A helix-borne tryptophan, lying beside a beta strand, is the landmark of this site on the target, UPF0102 protein H0T73_09090 from Chloroflexota.

Target sequence: MGRRDLHARGNRGELWAARALRAAGYRILARRWRIPGGEIDLIAEDGDGYAFVEVKTRQDHRFGSPEAAVGRRKLARLHRAAEQWLADEVGDAPVAWRVDVVAVEMDAHQGALPRRITIFRYFEV

Starting minibinder, 71 residues: EEYVDLTITITPRKNPDGTYTPDRITIYFNDFSDDGFDDFASPGRVVYVNDDGDLVIVTRFRAPIDVDDEQ

Predicted starting complex, target first:
Amino acid sequence: MGRRDLHARGNRGELWAARALRAAGYRILARRWRIPGGEIDLIAEDGDGYAFVEVKTRQDHRFGSPEAAVGRRKLARLHRAAEQWLADEVGDAPVAWRVDVVAVEMDAHQGALPRRITIFRYFEV
Amino acid sequence: EEYVDLTITITPRKNPDGTYTPDRITIYFNDFSDDGFDDFASPGRVVYVNDDGDLVIVTRFRAPIDVDDEQ
């Protein structure tokens, strides 16, 4: 397994999530945005405000319940990163924002294509 | 080149003020549709509301040439 294969596998779910979000009317603003103590897979916006997106790929066998698979600790780190991004890019003005989860189910028999992608808007634990 | 049909299903959520927003958006990927819709002759999308009240959008999508190299 080569270096290109590792990057392809790591990026595939996020690339398909970004395509699904665009198809659903989101505009992608950033990918893999990081701070100490937090990371956001995708940052986007739609008509309802900013969406800070966590991507879950099929290789998590517990994916059948995405809200159960996203732990409170990870959500807290996502919220911290989201608040920092908003401070950096938007400033102090109050803006509508939320956390979304995108579940990507890859088809083992069609390695390049997903089987199903689900966008859970306003995800809560 | 191969095409992929997308079926996008939007499940609404009723807000406390009585308005509706999308709650869940599910995208199904097909190798090729044989459901009686033929968008080979008509590019674009079909939009309808199913029996469950979900908004359904069917559109044709050109499959990526190589996701690993393009992104």
């Amino acid at each position: 397994m080569g270096r290109r294969d590792l990057h392809a596998r790591g990026n595939r779910g996020e690339l398909w999530a970004a395509r699904a979000l665009r198809a659903a009317g989101y505009r992608i603003l950033a990918r893999r945005w990081r701070i100490p103590g937090g990371e956001i897979d995708l940052i986007a916006e739609d008509g309802d405000g900013y969406a800070f997106v966590e991507v879950k790929t099929r290789q998590d066998h517990r994916f059948g319940s995405p809200e159960a698979a996203v732990g409170r600790r990870k959500l807290a780190r996502l919220h911290r990163a989201a608040e920092q991004w908003l401070a950096d890019e938007v400033g102090d003005a109050p803006v509508a924002w939320r956390v979304d989860v995108v579940a990507v189910e890859m088809d083992a028999h069609q390695g390049a294509l997903p089987r199903r992608i689900t966008i859970f808007r306003y995800f809560e634990v | 080149e191969e095409y992929v049909d997308l079926t996008i299903t939007i499940t609404p959520r009723k807000n406390p003020d009585g308005t509706y927003t999308p709650d869940r958006i599910t995208i199904y990927f097909n190798d090729f549709s044989d459901d009686g819709f033929d968008d080979f002759a008509s590019p674009g999308r079909v939009v309808y509301v199913n029996d469950d009240g979900d908004l359904v959008i069917v559109t044709r999508f050109r499959a990526p040439i190589d996701v690993d190299d393009e992104q």

The binder's second strand pairs with the target's R115 to R121 stretch through backbone hydrogen bonds, and binder F29 rests against that tryptophan, W16. Each step makes one or more replacements in the incumbent, the best binder so far. All structures and changes in binding here come from computation, not measurement.

## Step 1: Three smaller side chains

What do R13Q, I27V and F29V do together? The variant is predicted to bind far worse, and has no reliable pose. In the incumbent, I27 touches target A20, and F29 touches target W16, P114 and I117. Valines may be too short to cover this surface, though no single replacement can be blamed.

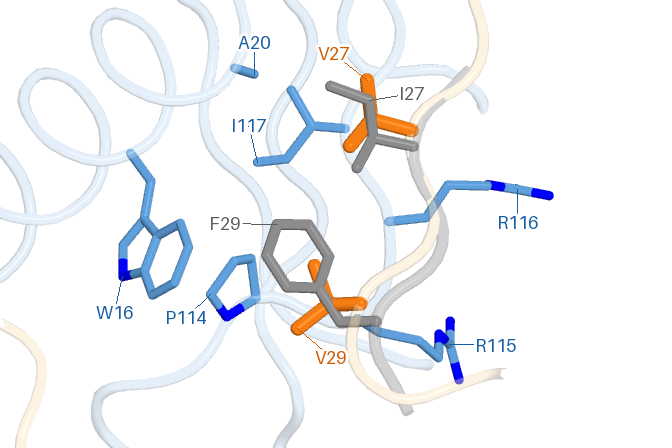
F29V and I27V near target W16, A20 and I117, with old side chains gray, new ones orange and target residues blue. These views use one predicted model apiece and draw its polar contacts as dashes; the discussion ignores those that don't recur across predictions.

## Step 2: Positions 13, 28 and 29

How do R13I, Y28F and F29Y fare? The modelled interaction gets weaker, and the binder's placement becomes uncertain. The ring that lies against target R116 loses a hydroxyl, while the ring beside target W16 gains one. Neither effect can be separated from the loss of binder R13.

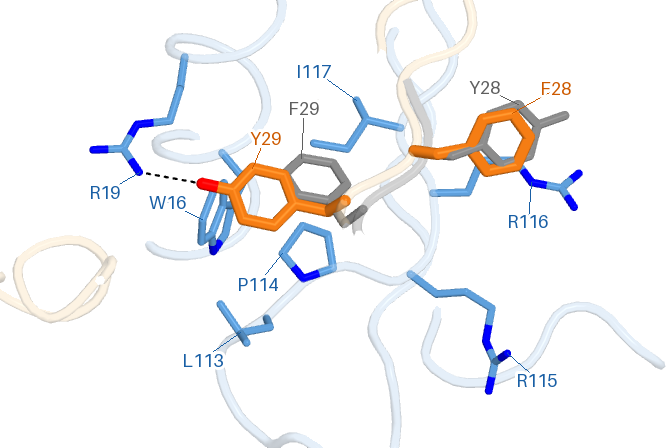
F29Y and Y28F near target W16, P114, R116 and I117.

## Step 3: Tryptophan at 29

What about F29W alone? It is predicted to weaken binding. Tryptophan is aromatic but larger than phenylalanine, and may fit poorly among target W16, P114 and I117. There is no dependable pose to confirm this.

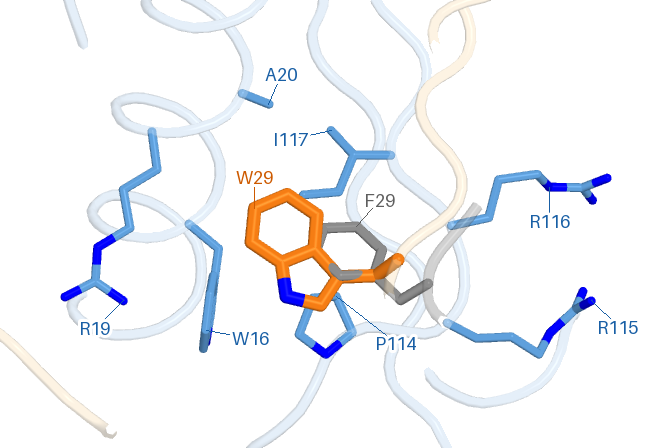
F29W near target W16, P114 and I117.

## Step 4: Isoleucine at 13

What does R13I do by itself? The variant is inferior by the score and cannot be placed with confidence. Binder R13 only grazes target R121 and Y122, so contacts hardly explain the loss. This replacement could also account for some or all of step 2's result.

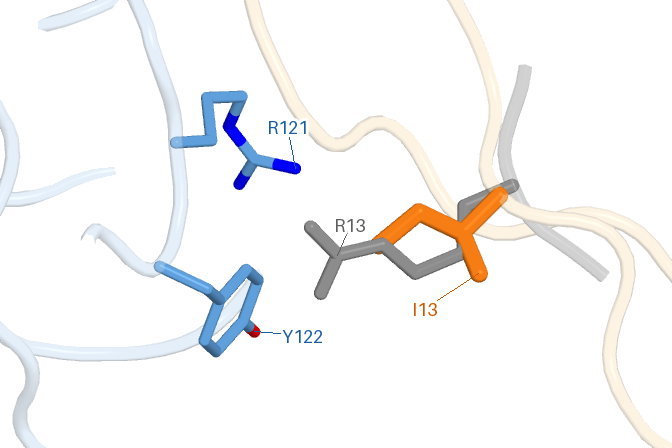
R13I near target R121 and Y122, with the variant laid onto the earlier design's pose.

## Step 5: Two prolines and a valine

What follows from P12F, P22V and V47I? The design is predicted to bind far better and becomes the incumbent, carrying all three forward. V22 keeps the backbone hydrogen bond to target R121 and now also nestles against that residue. Positions 12 and 47 make no lasting target contact before or after.

Elsewhere, binder T26 gains contact with target T118, and F29 adds packing against target R115 and a backbone hydrogen bond to target Q110, while V67 leaves target L15. Removing two prolines may make the binder's strands more regular, but the credit belongs to the group.

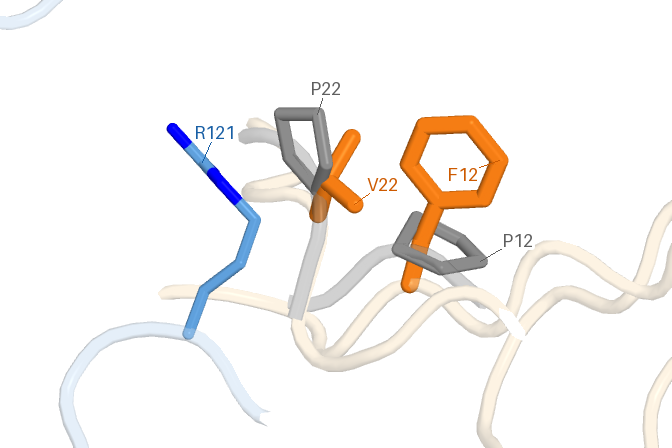
P22V and P12F, with target R121.

## Step 6: Isoleucine at 23

Does D23I change anything? The modelled interaction gets stronger, and I23 joins the incumbent. Both residues make the same backbone pairing with target R121, so no new contact explains the gain. Isoleucine's branched side chain suits a strand better than aspartate does, and may steady that pairing.

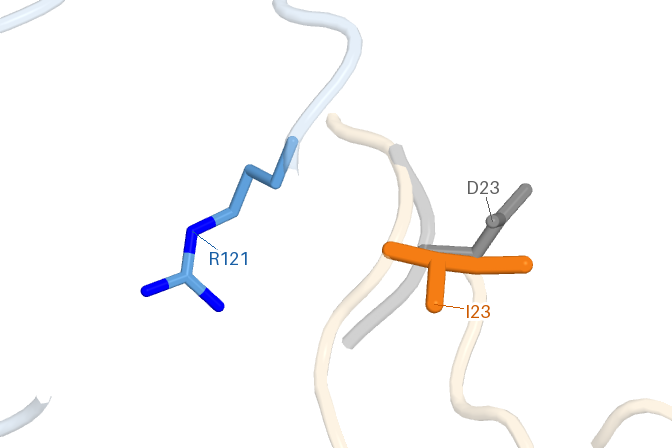
D23I beside target R121.

## Step 7: Histidine at 29

How does F29H compare? It is computed to be highly unfavorable. H29 still pairs with target R115 and touches target P114, even adding a hydrogen bond to the P114 backbone. However, it loses the packing against target W16, R115 and I117 and the bond to Q110. A smaller, more polar ring apparently cannot cover this largely nonpolar patch.

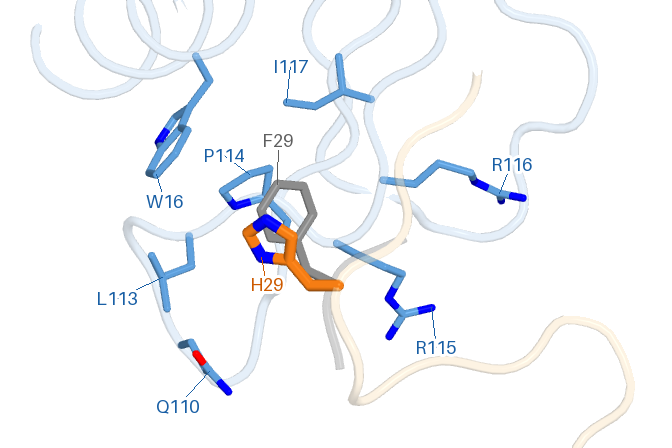
F29H near target W16, Q110, P114, R115 and I117.

## Step 8: The middle of the strand

What happens with R24V, I25M and I27R? The variant is predicted to bind far worse, and no trustworthy pose emerges. In the incumbent, R24 lies across target T118 and F120, I25 meets target I119, and I27 meets target A20. A long, charged arginine beside that alanine is a plausible problem, though the other replacements may also cost packing.

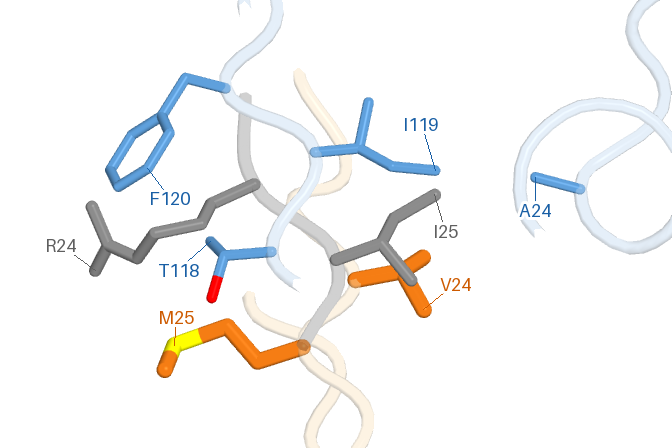
R24V and I25M near target T118, I119 and F120, with the variant laid onto the earlier design's pose.

## Step 9: Both ends of the strand

Where do T21S, I23H and F29Y lead? The modelled interaction gets much weaker. Y29 retains the phenylalanine's contacts and H23 still pairs with target R121, but S21 loses the threonine's contact with target Y122. The missing methyl group may matter, as may histidine's lower preference for strands. A cost from tyrosine's hydroxyl cannot be excluded.

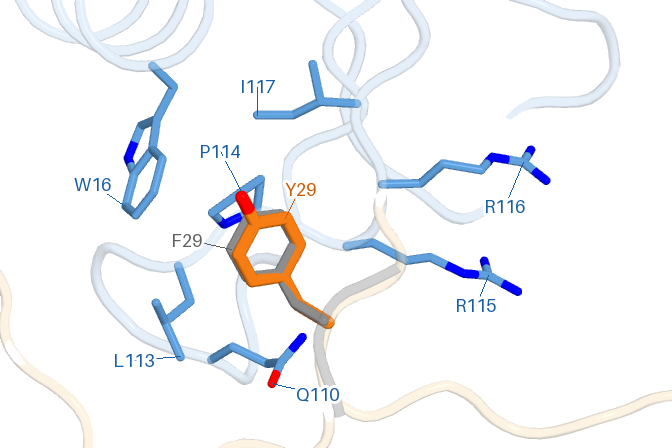
F29Y near target W16, Q110, P114, R115 and I117.

## Step 10: Proline at 28

What is the effect of Y28P? It is predicted to weaken binding greatly. Y28 rests against target R116, whereas proline only brushes R115 and R116. Proline also lacks a backbone NH and probably distorts the strand. A new hydrogen bond from binder N30 to target D107 does not compensate.

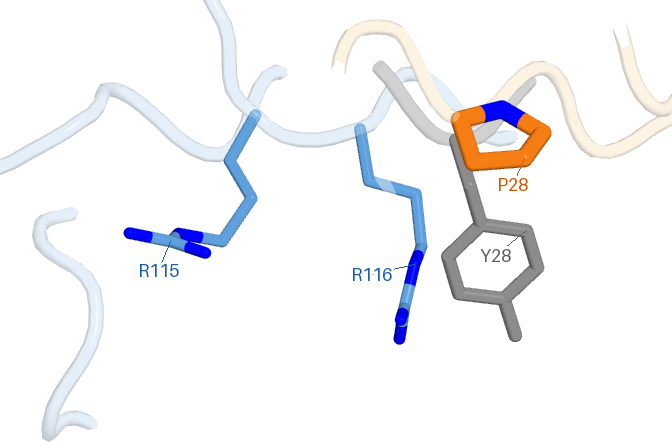
Y28P beside target R115 and R116.

## Step 11: Positions 23, 29 and 68

How does the design respond to I23G, F29Y and D68E? It is far inferior by the score. G23 loses the backbone pairing with target R121, and binder T21 leaves target Y122. Y29 still touches target W16, P114 and I117 but loses its hydrogen bonds to Q110 and R115. Position 68 stays out of steady contact. Flexible glycine may loosen the strand, though it is not tested alone.

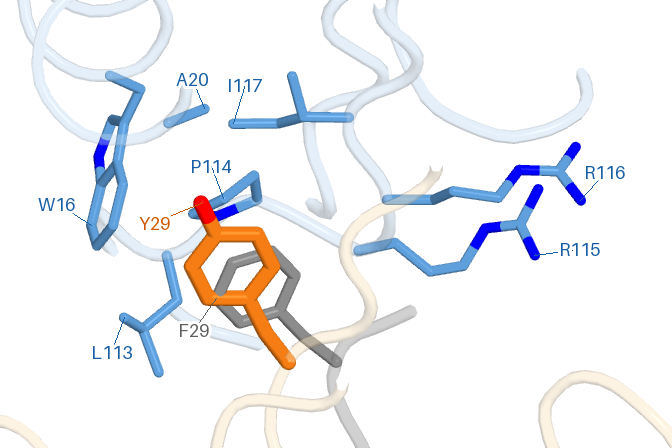
F29Y near target W16, P114 and I117.

## Step 12: Asparagine at 34

Does D34N make a difference? Predicted binding is about the same, so the incumbent stays. Neither residue at this loop position holds a target contact, which may be why removing the charge matters little. Binder V67 gains contact with target W16, without evident benefit.

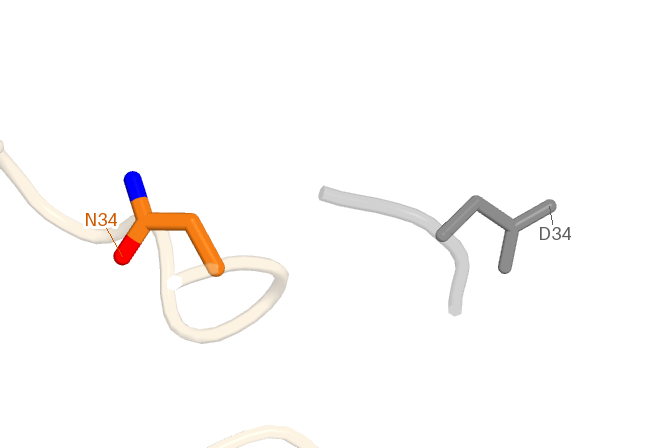
D34N, with the old binder laid onto the new pose and no target residue close enough to draw.

## Step 13: Positions 22, 25 and 30

What comes of V22G, I25E and N30M? The combination is computed to be unfavorable. G22 keeps the backbone hydrogen bond to target R121 but has no side chain to lay against it. E25 preserves both pairing and packing with target I119, though a charge beside that nonpolar residue may be costly. M30 gives up only faint contacts with target Q110 and L113.

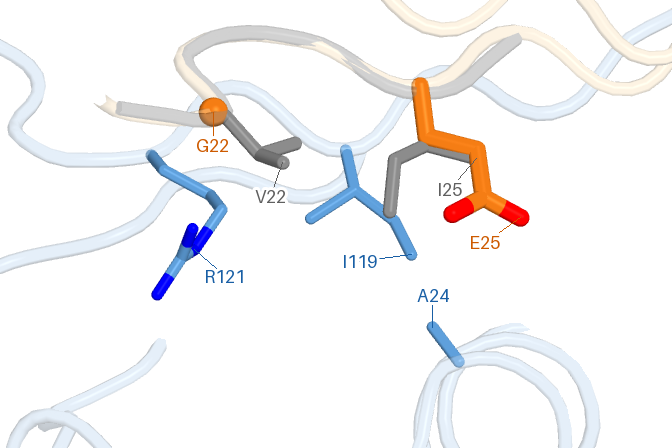
I25E and V22G near target A24, I119 and R121.

## Step 14: Three acidic side chains

How do Y28D, F32E and E70D turn out? The modelled interaction is essentially unchanged, and none is kept. D28 stays against target R116 and forms a salt bridge with it, which may offset the loss of the ring. Position 32 has no steady contact, and position 70 trades a glancing touch on target L15 for one on R19.

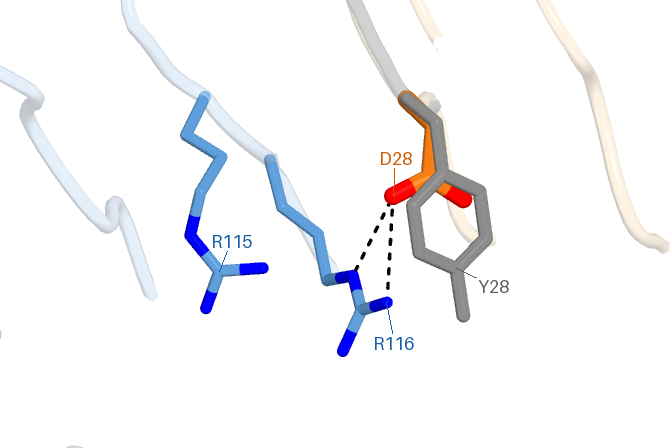
Y28D beside target R115 and R116.

## Step 15: Isoleucine at 59

And T59I? It is about level with the incumbent by the score and is not carried forward. Position 59 lies on the binder's fourth strand, where neither side chain consistently reaches the target.

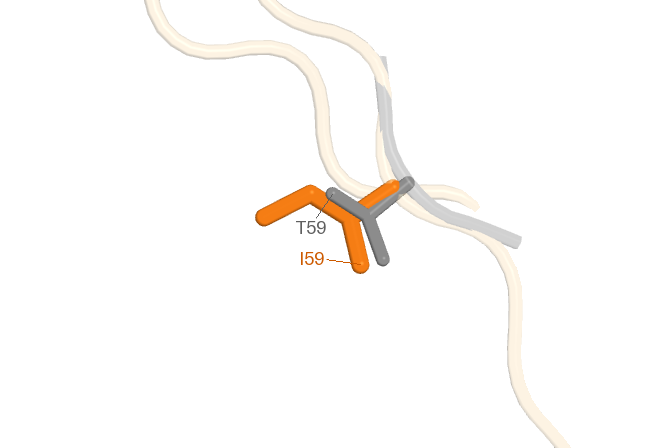
T59I, with no target residue close enough to draw.

## Step 16: Positions 25, 27 and 66

What do I25Q, I27H and D66N bring? The variant is predicted to bind worse. Q25 keeps its backbone pairing with target I119 but loses the packing, while H27 maintains the contacts with target A20 and I117. Hydrogen bonds appear between the N66 backbone and target R19, and between binder T26 and target T118. These seem insufficient to repay the loss of two nonpolar, strand-favoring side chains.

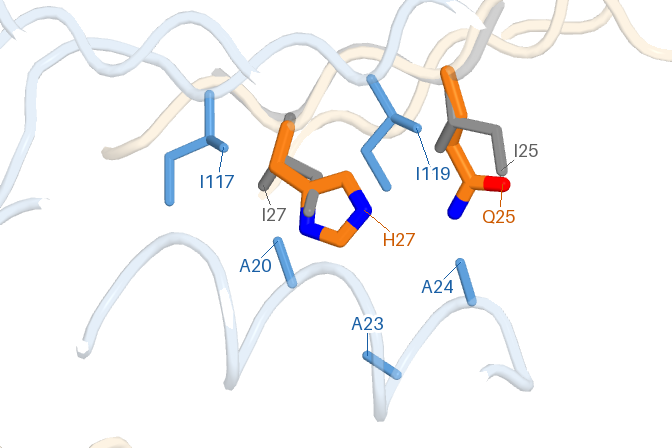
I27H and I25Q near target A20, A24, I117 and I119.

## Step 17: Arginine at 70

What does the charge reversal E70R do? It is computed to be roughly neutral, and the incumbent stands. E70 only skims target L15, and arginine finds no steady partner, so charge at this loop position seems to count for little.

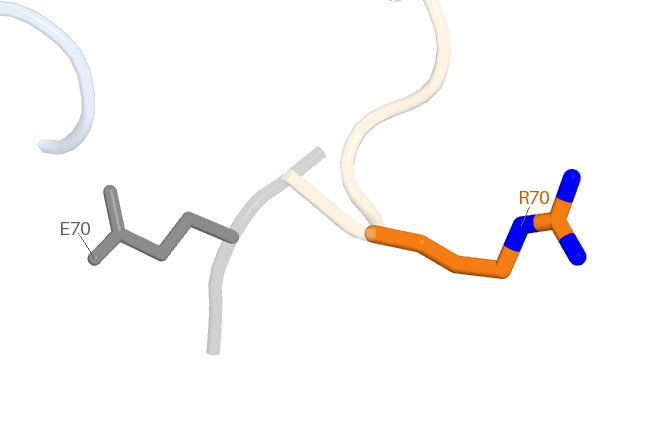
E70R, with the old binder laid onto the new pose and no target residue close enough to draw.

## The resulting design

The best design overall comes from step 6. It carries P12F, P22V, D23I and V47I, and is predicted to bind far better than the start.

Final sequence: EEYVDLTITITFRKNPDGTYTVIRITIYFNDFSDDGFDDFASPGRVIYVNDDGDLVIVTRFRAPIDVDDEQ

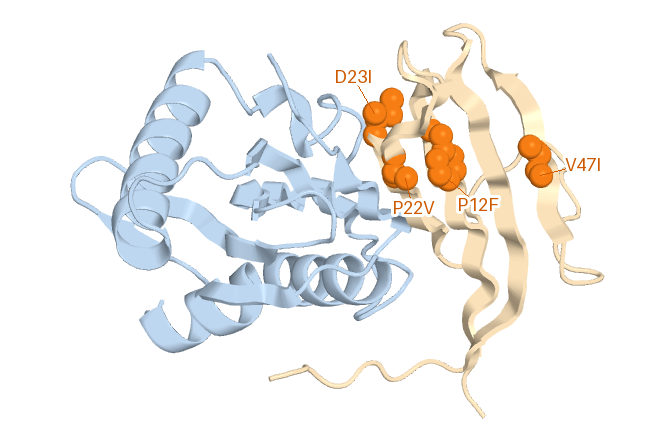
The whole final complex, with the target pale blue, the binder pale orange and side chains that differ from the start as orange spheres.

The predictions favor a binder whose residues 21 to 29 form a regular strand, with positions 23, 25, 27 and 29 pairing with the backbones of target R121, I119, I117 and R115. At 29, they favor phenylalanine against target W16, P114 and I117. Histidine and tryptophan each do worse there alone, while tyrosine and valine appear only in losing combinations. At 23, isoleucine is favored over aspartate, probably for its strand preference.

Grouped replacements give more tentative support to T21 against target Y122, V22 against target R121, R24 across target T118 and F120, and isoleucines at 25 and 27 against target I119 and A20. Position 28 appears to need a side chain that engages target R116, whether tyrosine or possibly aspartate. The binder's tail also reaches target L113 and R12, but the replacements tried at 70, like those at 34 and 59, make little difference.

The predictions argue for keeping binder R13, despite its slight contact, and for avoiding proline or glycine in the pairing strand, polar or charged residues at 25 and 27, and extra hydrogen bonds bought at the expense of nonpolar packing.